# Mutating a minibinder against a titin-like protein

A lone arginine stands among the acidic and hydrophobic side chains of one patch on the target, a titin-like protein from Neoptera. The design facing it is a helical minibinder of 68 residues. Every structure and binding outcome described here comes from computational prediction, not measurement.

Target sequence: MANISVSAPEIQEVLPKVTPLKDIVVNEGQPAAFRAQVTGKPVPKVSWYREGALIPTSPDFQMSFEGTTASLVLNTTYEEDSGLFTLRAVNSAGQVESTARLTVKSKD

Starting binder: SFRTFRREMRFLRRRVRRARNSGEFPAVARDIFRLMERIISDETMSEYEKWFLLSLLLRMLRALLARQ

Computed backbone of the complex, before any changes:
């Protein structure tokens, strides 16, 4: 039986693509969610930032990446959460970011 | 803890919003700086958690100063 030569799969790298995040305006106490479609090869790693600071894991900031949908959900918003939120997607081919503003209105 | 400091920031934010005169601004600013010191010196949080909380406080301080 002749051996069939099996070469390593050809690695095709695709720069991450991220659909633009949309600005969100909510009243304090309401939930808010940022969602984007994230594709790339290899599958990108995603990170979320607020005003340049990495958003830590917390019950207040639920992050997920299922299929191609990256999500950041704030179950309860406070006025001090307002600011620029950035999704960063990175793979071996490069990185891409999308930024949008969260505005949490206070009742006072 | 991270959530405890976030709760303290909520109360401090309300004081920033409600401050009315020049006597109140130094007291509120002092308490912002004291909270920053407590966050920086905290031994239970990661550096990422600390930077995130400090970014919230810096925005709060800017809001206070814009009202003077």
């Amino acid at each position: 039986m002749a051996n069939i030569s099996v070469s390593a799969p050809e690695i095709q790298e695709v720069l991450p693509k991220v659909t633009p995040l949309k600005d969100i305006v909510v009243n304090e106490g309401q939930p808010a969610a940022f969602r984007a479609q994230v594709t790339g090869k290899p599958v990108p790693k995603v990170s979320w930032y607020r005003e340049g600071a990495l958003i830590p894991t917390s019950p207040d900031f639920q992050m997920s990446f299922e299929g191609t949908t990256a999500s950041l959900v704030l179950n309860t918003t406070y006025e001090e959460d307002s600011g620029l939120f950035t999704l960063r997607a990175v793979n071996s081919a490069g990185q891409v970011e999308s930024t949008a503003r969260l505005t949490v209105k206070s009742k006072d | 803890s991270f959530r405890t400091f976030r709760r303290e920031m909520r109360f401090l934010r309300r004081r920033v919003r409600r401050a009315r005169n020049s006597g109140e601004f130094p007291a509120v600013a002092r308490d912002i700086f004291r909270l920053m010191e407590r966050i920086i010196s905290d031994e239970t949080m990661s550096e990422y958690e600390k930077w995130f909380l400090l970014s919230l406080l810096l925005r709060m301080l800017r809001a206070l100063l814009a009202r003077q």

All mutations are in the binder. Each variant is built on and compared with the reference, the best design so far, which is initially the starting binder.

## R6Q/F52L

Binder Arg6, in helix 1, forms salt bridges with target Asp60 and Asp81 and touches Phe61 and Tyr78. Binder Phe52, in helix 3, rests against target Arg50, Pro56 and Phe61. Does R6Q/F52L reduce binding?

Yes, predicted binding drops sharply, and no reliable pose emerges. A charge and an aromatic ring disappear together, so neither can be singled out.

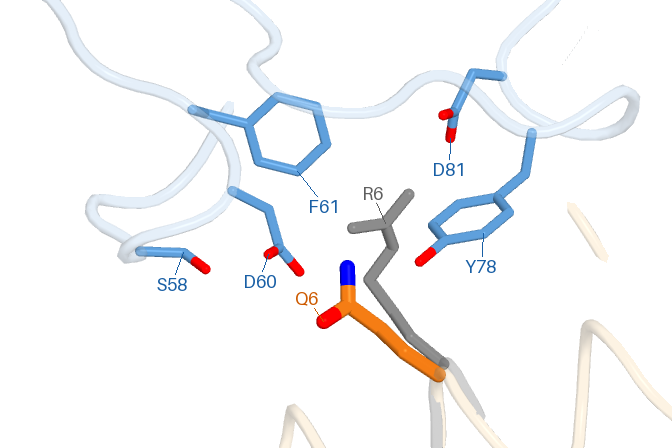
R6Q overlaid on the reference pose near target Asp60 and Asp81, with the old side chain gray, the new one orange and target residues blue. The close-ups each come from a single predicted structure, whose polar contacts are dashed; the description keeps to bonds found in a majority of the models.

## R6Y/F52I

Tyrosine now replaces the salt-bridging Arg6, and isoleucine the ring beside target Pro56. How does this affect the thermodynamic favourability of binding?

It is predicted to fall steeply, leaving the binder's placement uncertain. Neutral tyrosine cannot form salt bridges, and branched isoleucine may imitate a flat ring poorly.

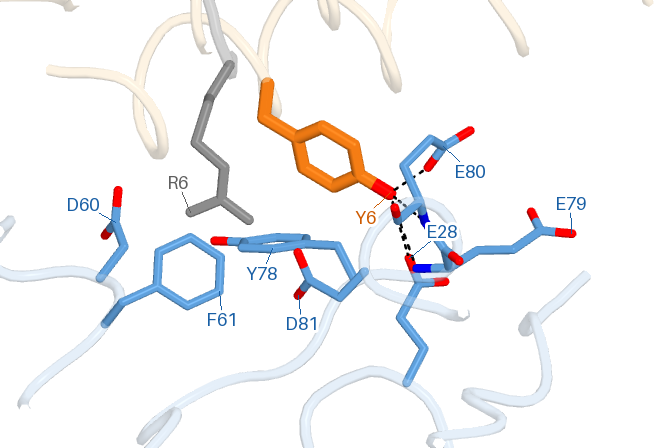
R6Y with target Asp60, Tyr78 and Asp81.

## F52L

Only the ring against target Arg50, Pro56 and Phe61 changes here. Is F52L bad news for binding?

Yes, modelled binding suffers badly, with no dependable pose. Leucine is also hydrophobic, which suggests that the ring's size and shape matter.

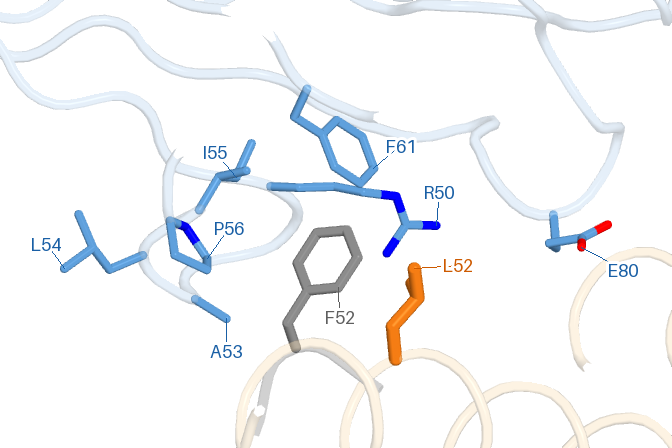
F52L with target Arg50, Pro56 and Phe61.

## M9K

Binder Met9, in helix 1, only grazes target Glu80. Does M9K reduce binding?

Yes, the predicted loss is large, and the binder finds no clear position. The nearby acid might seem to welcome lysine, so the contacts do not explain this. Perhaps a hydrophobic residue here supports the binder's fold.

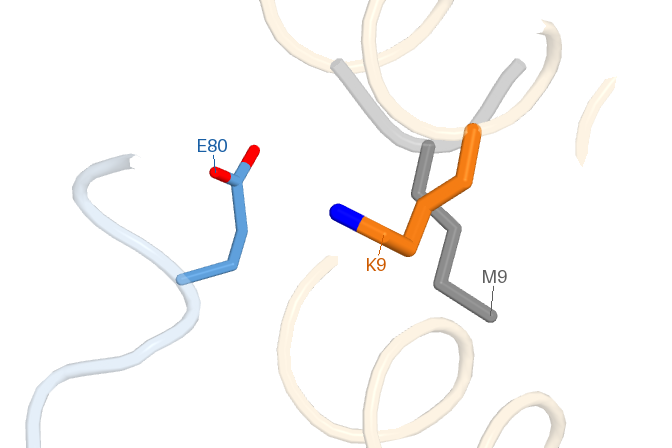
M9K with target Glu80.

## E49L

Binder Glu49, in helix 3, lies against target Pro56. What does E49L do to the favourability of binding?

It goes down in the prediction, and the pose becomes uncertain. Leucine would seem a reasonable partner for proline, so that contact offers no explanation.

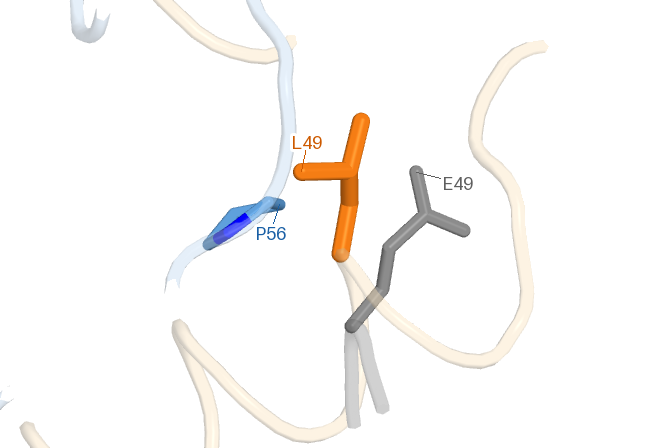
E49L with target Pro56.

## Y48D

Binder Tyr48, in helix 3, leans on target Leu54. Is Y48D bad news for binding?

No, predicted binding rises, and this variant becomes the reference. Asp48 merely brushes Leu54, but binder Arg10 gains a hydrogen bond to target Tyr78, and binder Trp51 meets target Ala53. The smaller side chain may let the helices settle differently.

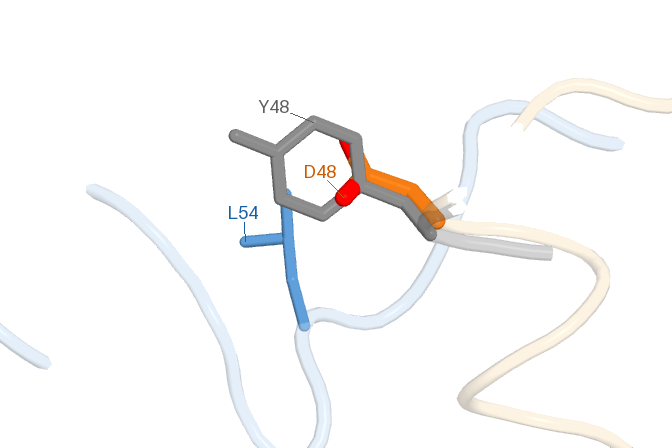
Y48D with target Leu54.

## R10E/F52T

Binder Arg10, in helix 1, touches and hydrogen-bonds to target Tyr78, while Phe52 now contacts target Arg50, Ala53, Ile55, Pro56 and Phe61. Does R10E/F52T reduce binding?

Yes, computed binding weakens greatly, without a trustworthy pose. The target's acids may repel glutamate, and threonine may be too small to replace the ring.

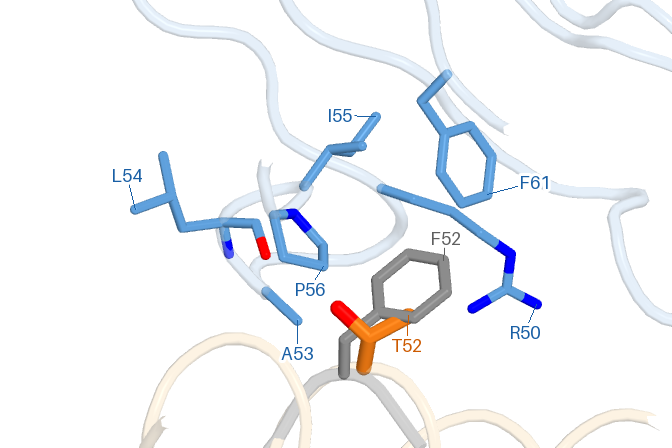
F52T overlaid on the reference pose near target Arg50, Pro56 and Phe61.

## S55Q

Binder Ser55, in helix 3, hydrogen-bonds to target Arg50. How does S55Q affect the favourability of binding?

It is predicted to decline. Gln55 touches target Ala53 instead, and binder Arg10 loses its hydrogen bond to target Tyr78. Despite a new salt bridge from binder Arg14 to target Asp108, short serine seems the better fit in this setting.

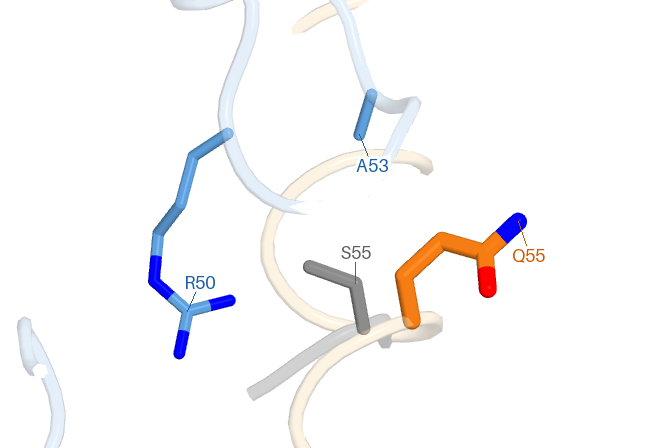
S55Q with target Arg50 and Ala53.

## F52Q

Glutamine replaces the ring nestled among target Arg50, Ile55, Pro56 and Phe61. Is that bad news for binding?

Yes, expected binding suffers severely, and no pose is convincing. A flexible, polar amide probably covers this largely hydrophobic patch poorly.

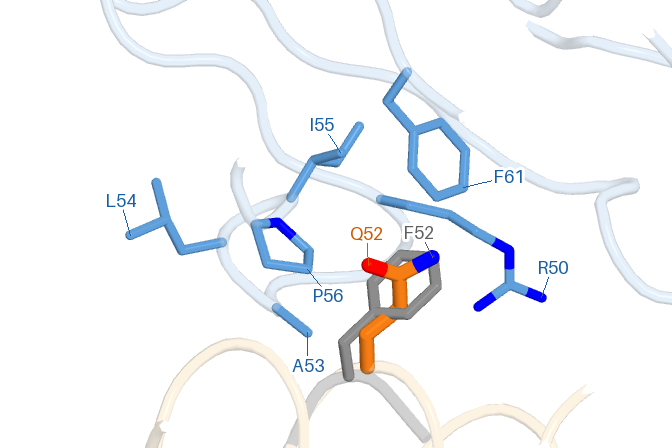
F52Q overlaid on the reference pose near target Ile55, Pro56 and Phe61.

## M9L/A63K

In the reference, neither binder Met9 nor Ala63, in helix 3, keeps steady contact with the target. Does M9L/A63K reduce binding?

No, it greatly increases predicted binding, and both mutations join Y48D in the reference. Leu9 touches target Glu80, and Lys63 forms a salt bridge with target Glu79. Binder Arg10 trades its hydrogen bond to Tyr78 for a salt bridge with Glu80. Better packing and charge pairing may both help, but their shares cannot be separated.

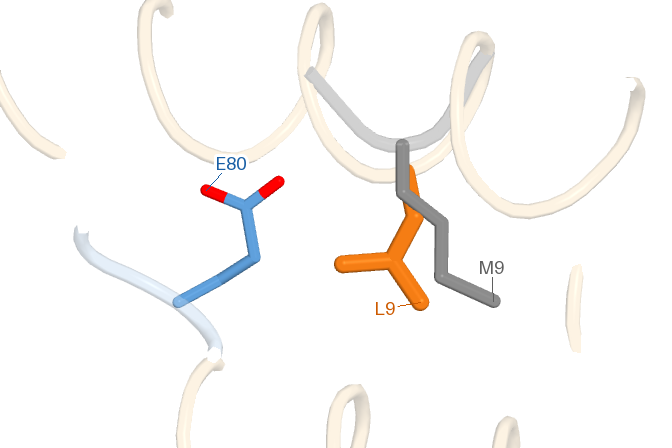
M9L with target Glu80.

## R6K

Binder Arg6 pairs with target Asp60 and Asp81. How does R6K, which keeps the charge, affect the favourability of binding?

It goes down in the model. Lys6 retains Asp60 and touches target Phe61, but loses Asp81. Arginine's broad guanidinium group probably spans the acids better than lysine's amine.

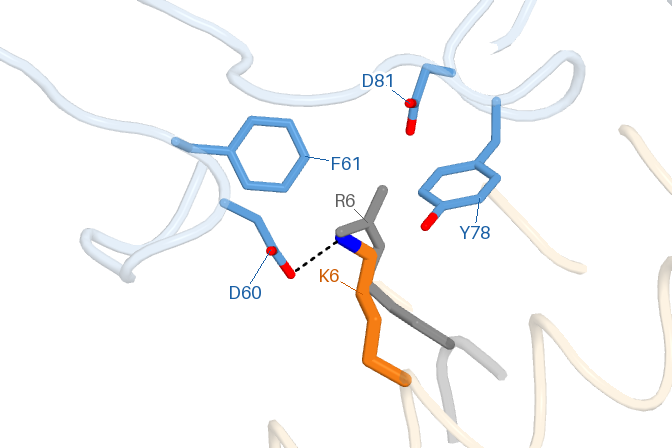
R6K with target Asp60, Phe61 and Asp81.

## L56I

Binder Leu56, in helix 3, sits against target Arg50. Is L56I bad news for binding?

Yes, predicted binding suffers. Ile56 contacts target Glu80 instead, and binder Arg59 loses its salt bridge with target Glu79. Branching closer to the backbone may disturb the local fit.

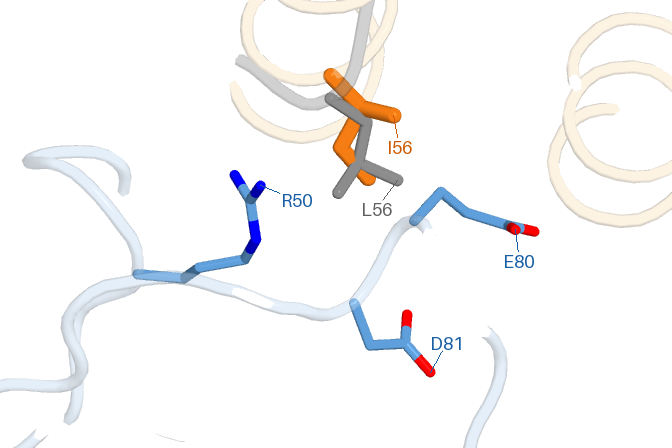
L56I with target Arg50 and Glu80.

## E49L with Y48D/M9L/A63K in place

Binder Glu49 still lies against target Pro56. Does E49L reduce binding in this setting?

Yes, by a wide predicted margin. Leu49 keeps that contact, but others rearrange, and binder Arg3 loses its hold on target Pro59 and Asp60. The binder may shift as a whole, though the local contact does not show why.

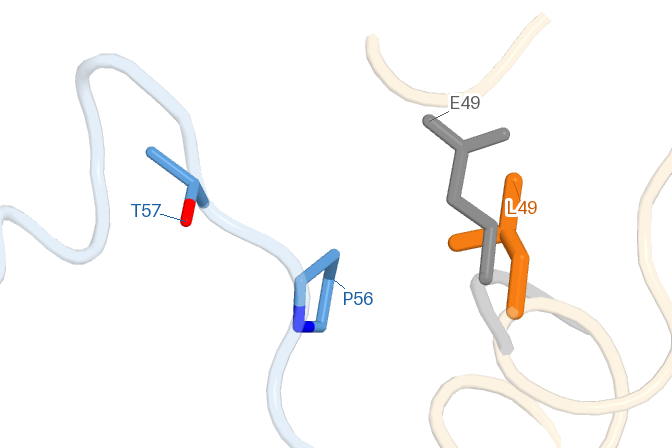
E49L with target Pro56 and Thr57.

## R13S/F52V

Binder Arg13, in helix 1, forms salt bridges with target Glu28, Glu79 and Glu80, while Phe52 covers target Arg50, Ile55, Pro56 and Phe61. How does R13S/F52V affect the favourability of binding?

It is computed to fall. Ser13 hydrogen-bonds to Glu80, and Val52 reaches only Pro56. Lost ring packing is a plausible cause, although this variant isolates neither mutation.

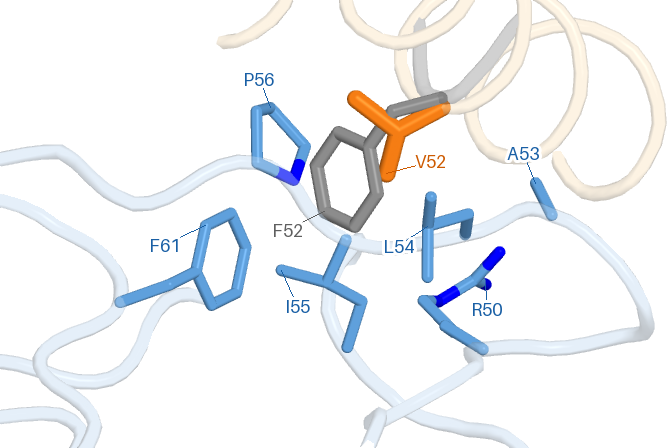
F52V with target Arg50, Pro56 and Phe61.

## R10Y/F52V

Binder Arg10 touches target Tyr78 and pairs with Glu80, while Phe52 covers the patch around target Pro56. Is R10Y/F52V bad news for binding?

Yes, predicted binding suffers heavily, and the pose is unresolved. Removing both a salt bridge and the ring probably loosens both contacting helices.

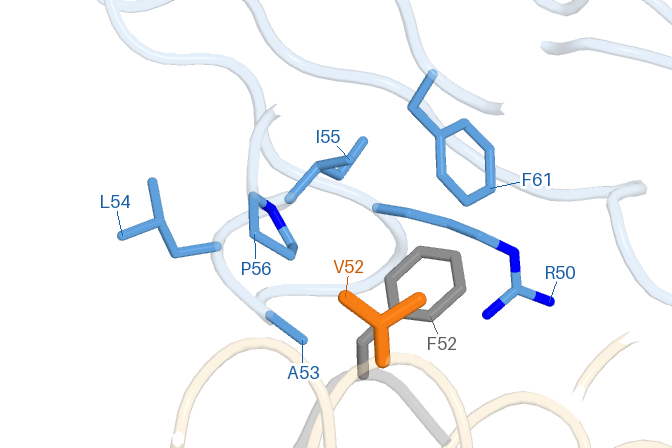
F52V with target Ile55, Pro56 and Phe61.

## F52Y

Tyrosine adds a hydroxyl to the ring that meets target Arg50, Ile55, Pro56 and Phe61. Does F52Y reduce binding?

Yes, modelled binding is much weaker. Tyr52 loses Ile55 while keeping the other partners, and contacts along binder helix 1 rearrange. The hydroxyl may be too bulky, or costly to bury.

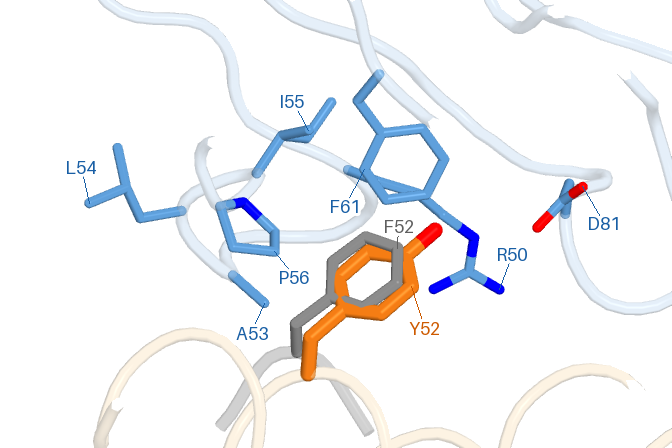
F52Y with target Arg50, Ile55 and Phe61.

## R13S

This time only binder Arg13 changes, the partner of target Glu28, Glu79 and Glu80. How does R13S affect the favourability of binding?

It is predicted to go up, and R13S enters the reference. Ser13 hydrogen-bonds to Glu79 and touches Glu80. Binder Arg17 gains a salt bridge with Glu79, as does binder Arg18 with target Asp108, although Leu9 leaves Glu80. Serine may make room for neighbouring arginines. This result also points to valine as the liability in R13S/F52V.

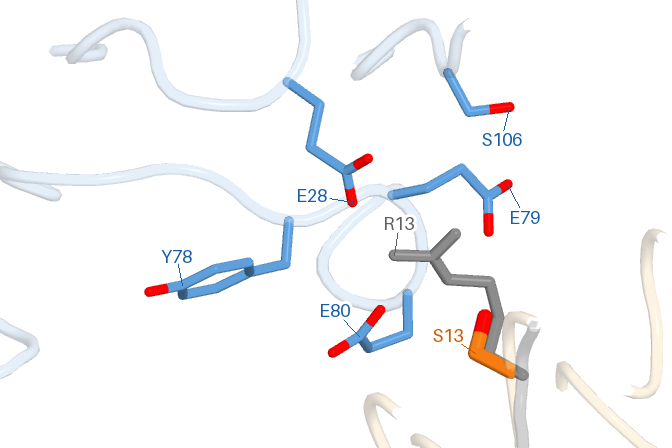
R13S with target Glu28, Glu79 and Glu80.

## A19V/S55Q

Binder Ala19, in a loop, has no lasting target contact, while Ser55 hydrogen-bonds to target Arg50. Is A19V/S55Q bad news for binding?

No, predicted binding roughly holds, and the reference stays. Val19 makes no steady contact either. Gln55 gives up Arg50 for target Ala53, which binder Trp51 and Phe52 now also touch. That packing may offset the lost hydrogen bond, but either Val19 or the intervening mutations could explain the difference from S55Q alone.

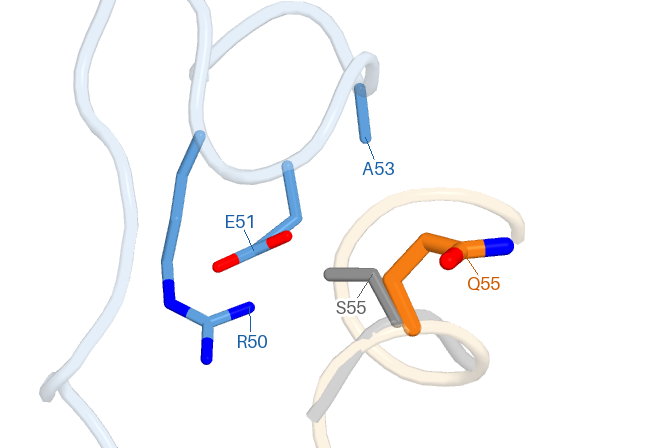
S55Q with target Arg50, Glu51 and Ala53.

## What this target wants

The best design overall carries M9L/R13S/Y48D/A63K. It is predicted to bind far better than the starting binder, with a confidently modelled interface.

Final binder: SFRTFRRELRFLSRRVRRARNSGEFPAVARDIFRLMERIISDETMSEDEKWFLLSLLLRMLRKLLARQ

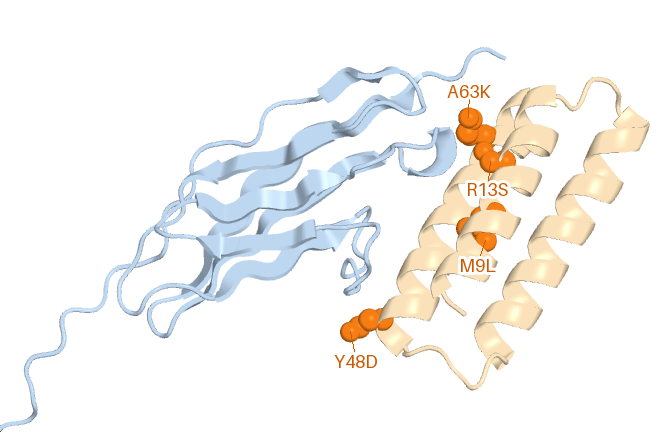
The whole final complex, with the target pale blue, the binder pale orange and the mutated side chains as orange spheres.

The predictions favour phenylalanine at binder position 52, against target Arg50, Ile55, Pro56 and Phe61. Every variant that replaces it fares worse, even with tyrosine. Nearby on the binder, they favour Glu49 over leucine, Leu56 over isoleucine and small, acidic Asp48 over tyrosine. Ser55 supplies a hydrogen bond to target Arg50, and glutamine there brings no gain.

Against the target's acids, the predictions favour well-placed positive charge. Binder Arg6 spans target Asp60 and Asp81, binder Arg3 also meets Asp60, and binder Arg17, Arg59 and Lys63 surround target Glu79. Binder Arg10 rests on target Tyr78 and Glu80, though it is never changed alone, and the benefit of Lys63 is seen only together with hydrophobic Leu9.

More charge is not always better in these models: small, polar serine outperforms arginine at binder position 13, and lysine is best avoided at positions 6 and 9. The predictions favour keeping the phenylalanine ring intact and choosing each charged side chain for its shape and reach.